# Reading an antibody interface on ComFB

An aspartate in the C-terminal loop of competence protein ComFB lay between the two chains of an antibody Fv, within reach of both. Variants of that Fv were compared round by round, each against the running best. All structures were computed rather than measured, as was every judgment of whether binding rose or fell.

Target sequence: MTKEGLVMQRVHNVMEDAVADLLQQQWRNLPAACHCDGCKADVYALTLNRLKPHYVRMPVGSMYVKAHLMTVQSRATILTALTESVKIISADPHH

Starting design: VH: QVQLQESGPGLVKPSETLSLTCTVSGFSPSSYGVHWVRQAPGKGLEWLGVIGGEKSPEYNTPFTSRLTISVDTSKNQFSLKLSSVTAADTAVYYCARWGNRSPHHWGQGTLVTVSS VL: EIVLTQSPDFQSVTPKEKVTITCRASQSVMNLLHWYQQKPDQSPKLLIKHASELASGIPSRFSGSGSGTDFTLTINSLEAEDAATYYCQQSASVLRTFGQGTKLEIK

Predicted structure:
Amino acid sequence: MTKEGLVMQRVHNVMEDAVADLLQQQWRNLPAACHCDGCKADVYALTLNRLKPHYVRMPVGSMYVKAHLMTVQSRATILTALTESVKIISADPHH
Amino acid sequence: QVQLQESGPGLVKPSETLSLTCTVSGFSPSSYGVHWVRQAPGKGLEWLGVIGGEKSPEYNTPFTSRLTISVDTSKNQFSLKLSSVTAADTAVYYCARWGNRSPHHWGQGTLVTVSS
Amino acid sequence: EIVLTQSPDFQSVTPKEKVTITCRASQSVMNLLHWYQQKPDQSPKLLIKHASELASGIPSRFSGSGSGTDFTLTINSLEAEDAATYYCQQSASVLRTFGQGTKLEIK
């Protein structure tokens, strides 16, 4: 691949999907001071910045990696990061 | 408009419990965290802890055994209790409301002296 | 615990000059680094939020930069009223921490 042949628009961080799915499943049960959409977004962004990214070439790579990331070990890692992010954001909420 | 005001005794004897109140107005105590920060004379700022609407306080590590932070939302009051005080606990104590996208508000501070 | 180390501890500066204060974090705080100004007998006042966002009512001679572990507060053309102690503070951890402070005096 030449420098001119690299197409970045087909590359995706599948952690965005995995974190979003788990956050959606767990959000109401997380002990956030405020459950508004702004605080949810802040928790999501902070969690992504605390986790190692998993970039893949779309579309085939993303389905395989996402399925792997939903293992028990990977879910525990993501949930731990979500819980810490909730504590951080709840002290200084979006408002 | 948001206001915070610290109150409590200015003098506390060694080994006793330091007890402070932060009275707030202009925001709901159930929706925001209130932080406690202290500053020994001539020294820097030291974060003590925070409590918010989830009512589960978080404490700075050196204070976990001596510090209690609580909130009474019906009275718009936050409370701080620091047990077993020594001269090292002499400081100006602040309460503050911080926000990710809103202005920060600090109380004016109250000096607590630990002396016999 | 995330330790914030400021430099210098103290600086005496001539009015109208440029002043630079640094803050180094012991681990990444992303952009969740804030700067405060504190004058004698006053509560701290927020200057910069999220590394580079100027707080409401703060003069444009103040600016902040950096991300990760290395941050800078800059005062372009120092005014006499800027004599104060400056603190960095991080909100990337549940346990908030402050830098040790930098005292600025005017010559």

Numbering is sequential along each chain and follows no antibody scheme. At the start, the aspartate, target D92, formed a hydrogen bond with heavy H35 and a salt bridge with light R96, while heavy W98 rested against it.

## The target's C-terminal loop and its surroundings

In round 1, heavy Y32N was evaluated for its effect on binding, and the predicted call was favorable. In CDR-H1, the tyrosine had lain against target P93 and H95, whereas the asparagine kept only P93. Heavy R97 replaced heavy S102 as hydrogen-bond partner to the target H95 backbone. The smaller side chain may have let the target's tail settle differently. The substitution was carried forward.

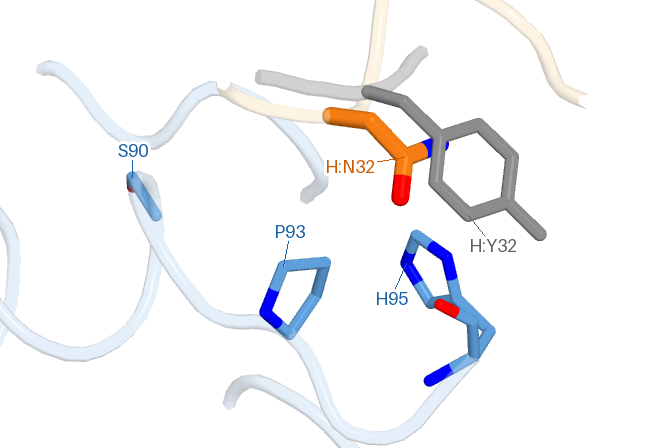
Heavy Y32N beside target S90, P93 and H95, with the old side chain gray, the new one orange and the target's residues blue. These views use one predicted model apiece and draw its polar contacts as dashes; the text follows the consensus of the predictions, so the two can differ.

In the round 2 variant, heavy G53L with heavy W98Y, predicted binding was far weaker than in the running best. The CDR-H2 glycine had grazed target A33, and the CDR-H3 tryptophan had pressed against target D92. The variant could not be placed reliably on the target, and neither substitution could be blamed alone. Both were dropped.

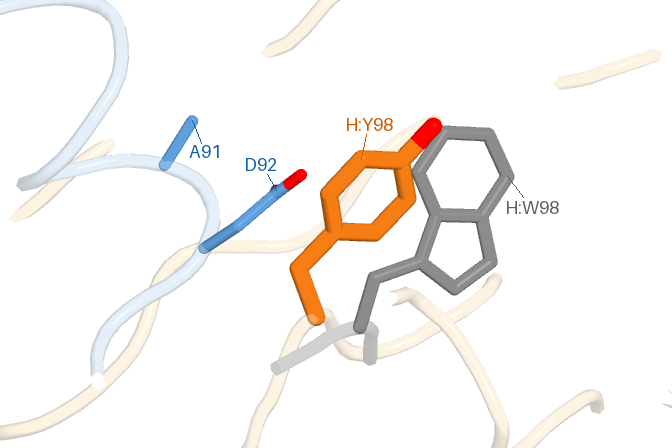
Heavy W98Y, laid onto the earlier design's pose, with target A91 and D92.

Round 3 brought light L32K, and the prediction was that it bound worse. Leucine and lysine alike only brushed target L46 from CDR-L1, and heavy S102 regained its bond to the target H95 backbone. These contacts did not explain the loss, although a charge beside a hydrophobic residue may have been costly. Leucine stayed.

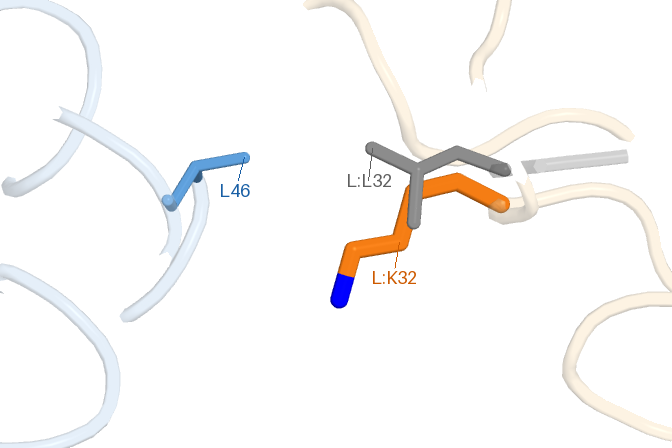
Light L32K with target L46.

Round 4 assessed heavy H35R, and the computed verdict was strongly unfavorable. The CDR-H1 histidine had hydrogen-bonded to target D92, and with arginine no dependable arrangement of the complex emerged. Arginine often pairs well with aspartate, but it was probably too long for a spot shared with heavy W98 and light R96. Histidine was retained.

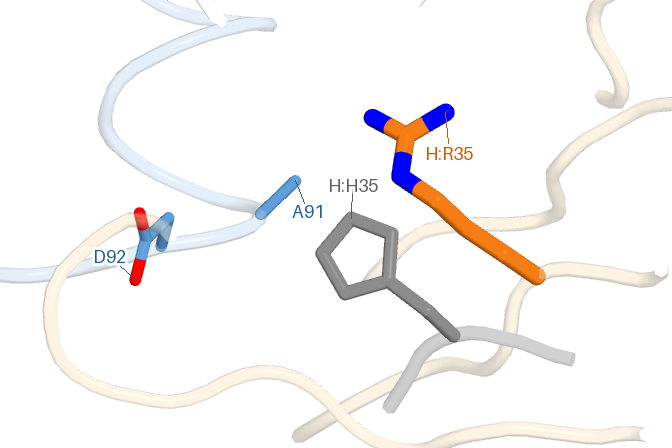
Heavy H35R with target A91 and D92.

## The loop at target C34 and the helical face

With heavy S31H and light S93F in round 5, modelled binding was stronger than in the running best. The CDR-H1 histidine leaned on target C34, as serine had. In CDR-L3, phenylalanine kept serine's faint contact with target I88 and added one with target R50. Heavy N100 also came to rest on target H94, and light R96 on target I88. A snugger overall fit may have been responsible, but the credit could not be divided. Both substitutions were carried forward.

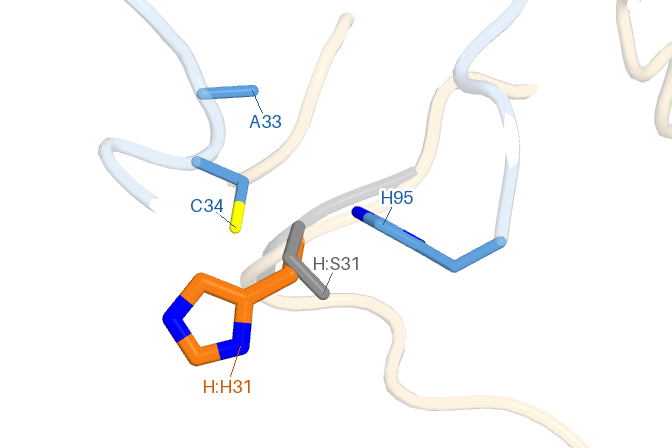
Heavy S31H with target A33, C34 and H95.

The upshot for heavy E58Y, in round 6, was much worse predicted binding. The CDR-H2 glutamate had both lain along target K87 and formed a salt bridge with it. Tyrosine preserved only the packing. Other contacts shifted too, including loss of the heavy N100 and light R96 packing gained in round 5, but the missing charge pair was the likeliest cause. Glutamate stayed.

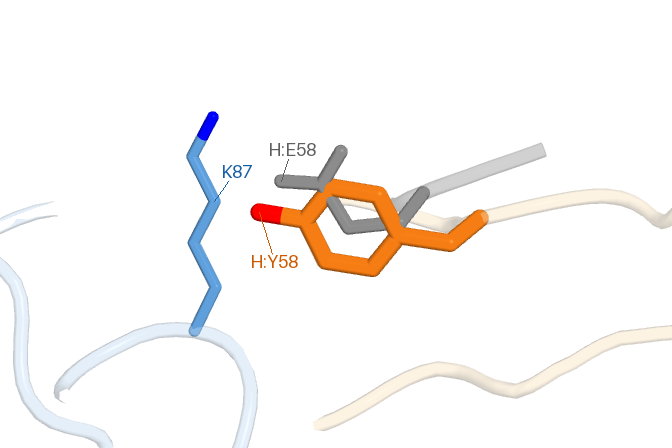
Heavy E58Y with target K87.

Round 7 evaluated heavy N100T with light F93Q, and the prediction was strongly unfavorable. In CDR-H3, threonine kept the bonds to the backbone of target D92 and P93, but lost asparagine's hydrogen bond to target D42 and its packing against target H94. The glutamine no longer reached target R50, and light R96 stopped packing against target I88. The lost D42 bond was a plausible cause, though it was not isolated. Neither substitution was kept.

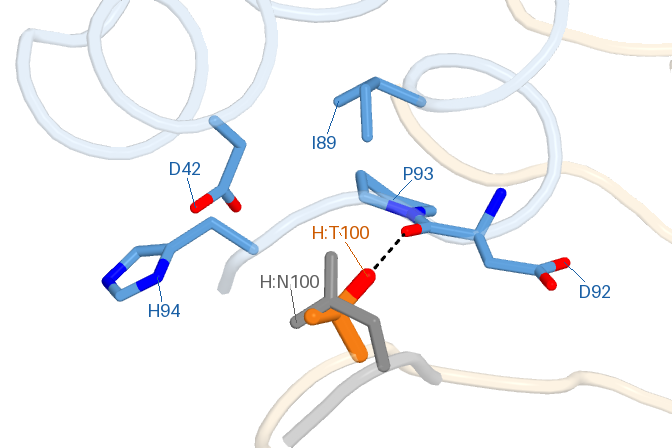
Heavy N100T with target D42, I89, D92, P93 and H94.

In the light L32V variant of round 8, computed binding was weaker than in the running best. Valine gave up leucine's slight contact with target L46. Heavy G33 replaced heavy H35 in bonding to the target A91 backbone, while heavy W98 lost its packing against target D92, as did light R96 against target I88. Together with round 3, this suggested that leucine's length and hydrophobicity both helped seat the Fv. Leucine again stayed.

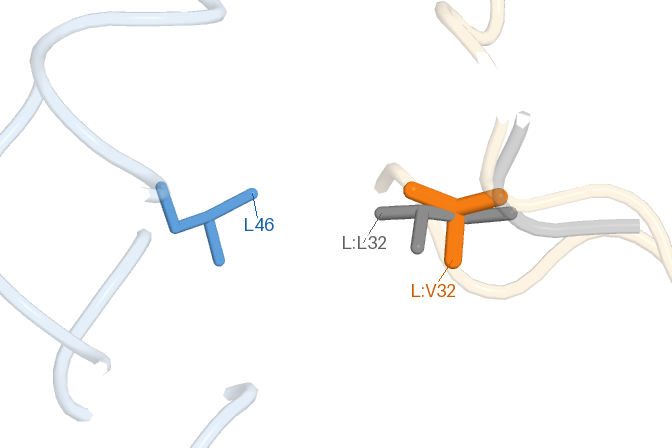
Light L32V with target L46.

As for light F93D in round 9, it was predicted to bind worse. Aspartate still skimmed target I88 but lost touch with target R50, forming no salt bridge despite the opposite charge. A new contact between heavy E54 and target P31 evidently did not compensate. The ring may simply have spanned this edge better, and phenylalanine was retained.

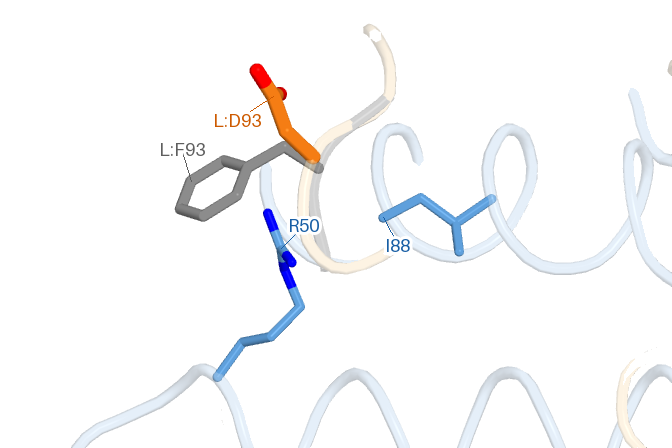
Light F93D with target R50 and I88.

## The heavy loops along the target's tail

Heavy N32S and heavy G99A were assessed together in round 10, and the computed call was strongly unfavorable. In the running best, the asparagine hydrogen-bonded to target H95, whereas serine made only glancing contacts with target A33, S90 and P93. In CDR-H3, alanine added a faint touch on target H95 to glycine's on target D92 and P93. The lost hydrogen bond may have mattered, but the two effects could not be separated. Both substitutions were dropped.

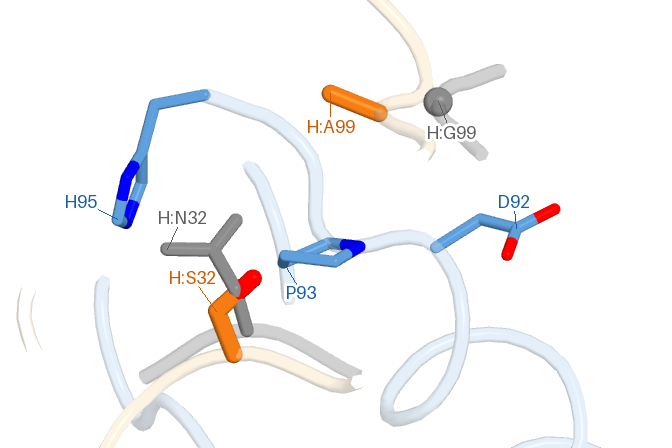
Heavy N32S and heavy G99A with target D92, P93 and H95.

With heavy G99R in round 11, predicted binding was stronger than in the running best. Where glycine had hardly met the target, arginine hydrogen-bonded to the target H94 backbone and lay against target H95, although heavy N100 lost a bond to the target D92 backbone. A long side chain tipped with hydrogen-bond donors apparently suited the tail. Glycine was therefore not required here, which made added bulk alone a poor explanation for round 10. Arginine was carried forward.

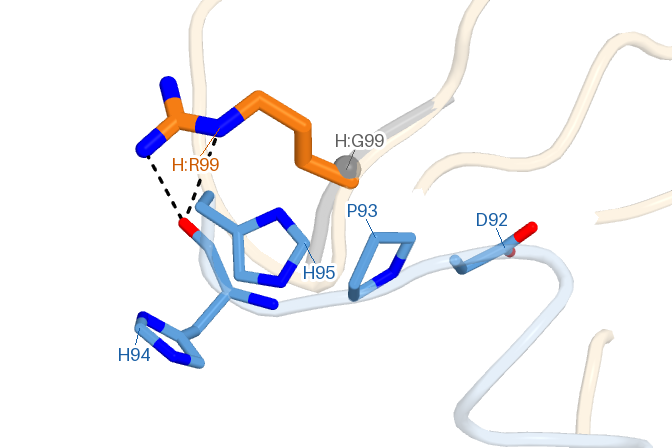
Heavy G99R with target D92, P93, H94 and H95.

## The flanks of the heavy-chain footprint

For heavy H31W in round 12, the prediction was much worse binding. Histidine had rested on target C34, and the tryptophan variant yielded no trustworthy placement. Since serine and histidine had both fitted here, the larger indole was probably too bulky. Histidine stayed.

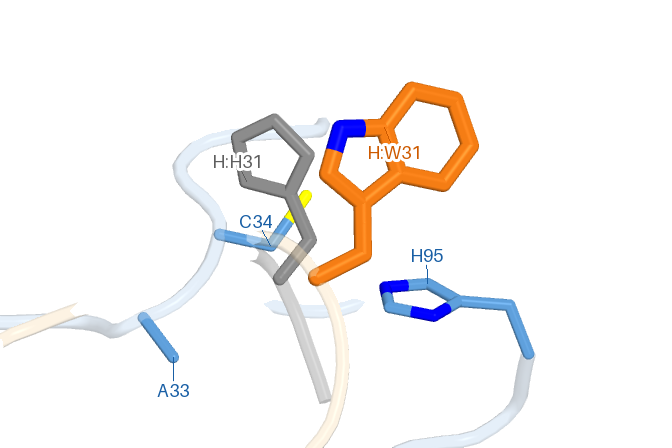
Heavy H31W, laid onto the earlier design's pose, with target A33, C34 and H95.

Round 13 evaluated heavy E58W, and the predicted effect was strongly unfavorable. Like tyrosine, tryptophan lay against target K87 without a salt bridge, and light R96 again lost its packing against target I88. The matching behavior of two aromatics strengthened the inference that this position needed a negative charge. Glutamate was retained.

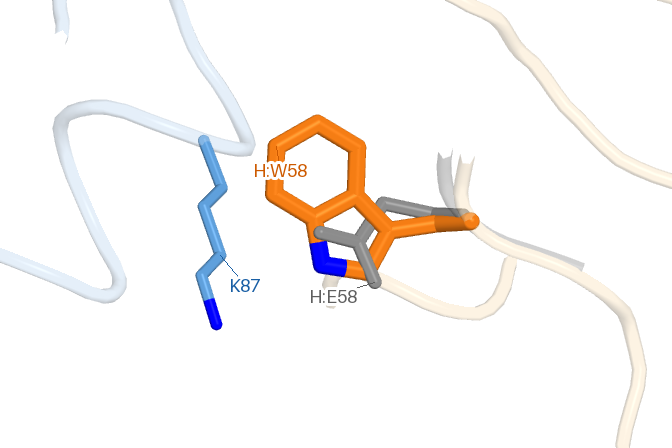
Heavy E58W with target K87.

In the round 14 variant, heavy H31S with heavy N100R, modelled binding was weaker than in the running best. Serine maintained the contact with target C34. Arginine spread across target D42, I89, D92 and P93 and kept the backbone bond to P93, but lost the hydrogen bonds to D42 and the D92 backbone, along with the packing against target H94. Broader contact may have been a poor trade for precise bonds, though the serine could also have contributed. Neither was kept.

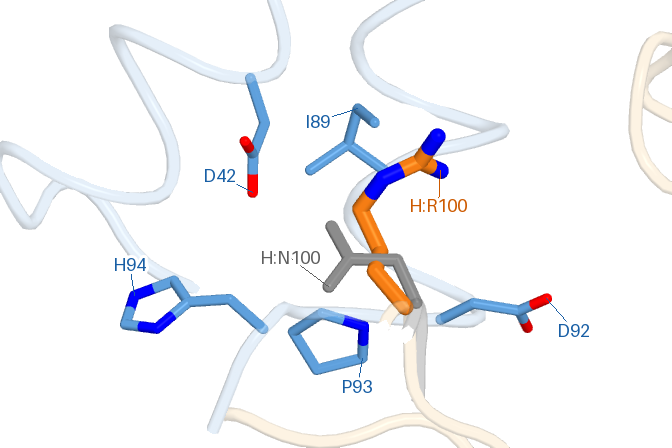
Heavy N100R with target D42, I89, D92, P93 and H94.

Round 15 paired heavy N32Q with light F93W, and the variant was expected to bind far worse. Glutamine, one methylene longer than asparagine, lost the bond to target H95 and found no lasting contact, while tryptophan settled against target R50. Heavy H31 left target C34, and heavy R97 lost its bond to the target H95 backbone. Heavy R99 moved its hydrogen bond from the backbone of target H94 to that of H95 and gained contact with target P93. These shifts hinted at a disturbance around the glutamine without clearing the tryptophan. Both were dropped.

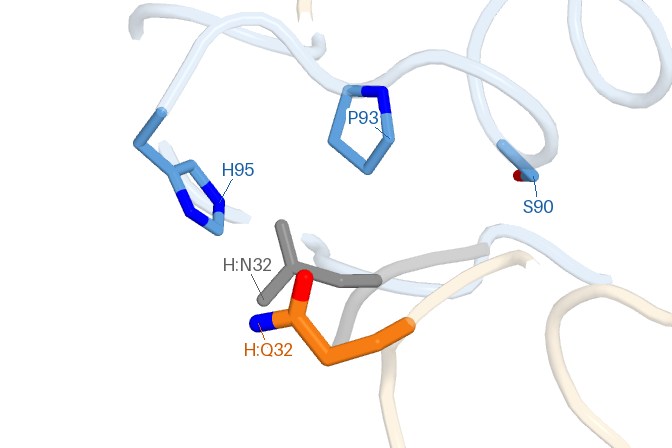
Heavy N32Q with target S90, P93 and H95.

## The whole interface

The best design overall came from round 11 and carried heavy S31H, heavy Y32N, heavy G99R and light S93F. It was predicted to bind far better than the start, and its interface was modelled with confidence.

Final design: VH: QVQLQESGPGLVKPSETLSLTCTVSGFSPSHNGVHWVRQAPGKGLEWLGVIGGEKSPEYNTPFTSRLTISVDTSKNQFSLKLSSVTAADTAVYYCARWRNRSPHHWGQGTLVTVSS VL: EIVLTQSPDFQSVTPKEKVTITCRASQSVMNLLHWYQQKPDQSPKLLIKHASELASGIPSRFSGSGSGTDFTLTINSLEAEDAATYYCQQSAFVLRTFGQGTKLEIK

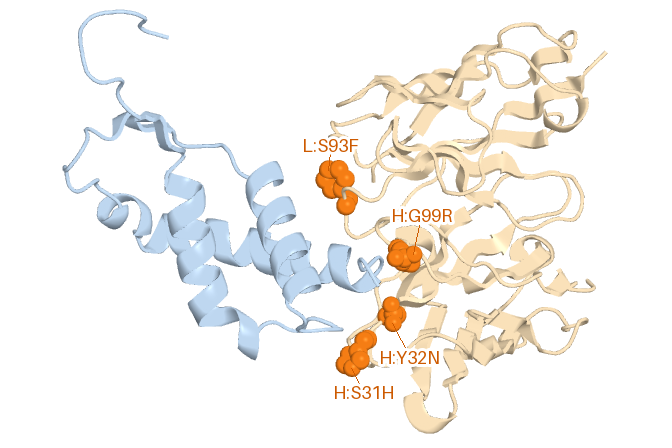
The whole final complex, with the target pale blue, the binder pale orange and the side chains that differ from the start as orange spheres.

The predictions favored a binder that surrounded target D92 with heavy H35, heavy W98 and light R96, and met target K87 with an acidic side chain at heavy 58. Along the tail they favored well-placed hydrogen bonds: asparagine at heavy 32 for target H95, arginine at heavy 99 for the target H94 backbone, and asparagine at heavy 100, which also reached target D42. At the edges they favored leucine at light 32, phenylalanine at light 93 and a moderately sized residue such as histidine at heavy 31. The case for asparagine at heavy 100, and for histidine over serine at heavy 31, rested on paired substitutions.

The changes to avoid, by the same predictions, were aromatics at heavy 58, arginine at heavy 35, tryptophan at heavy 31, lysine or valine at light 32, and aspartate at light 93.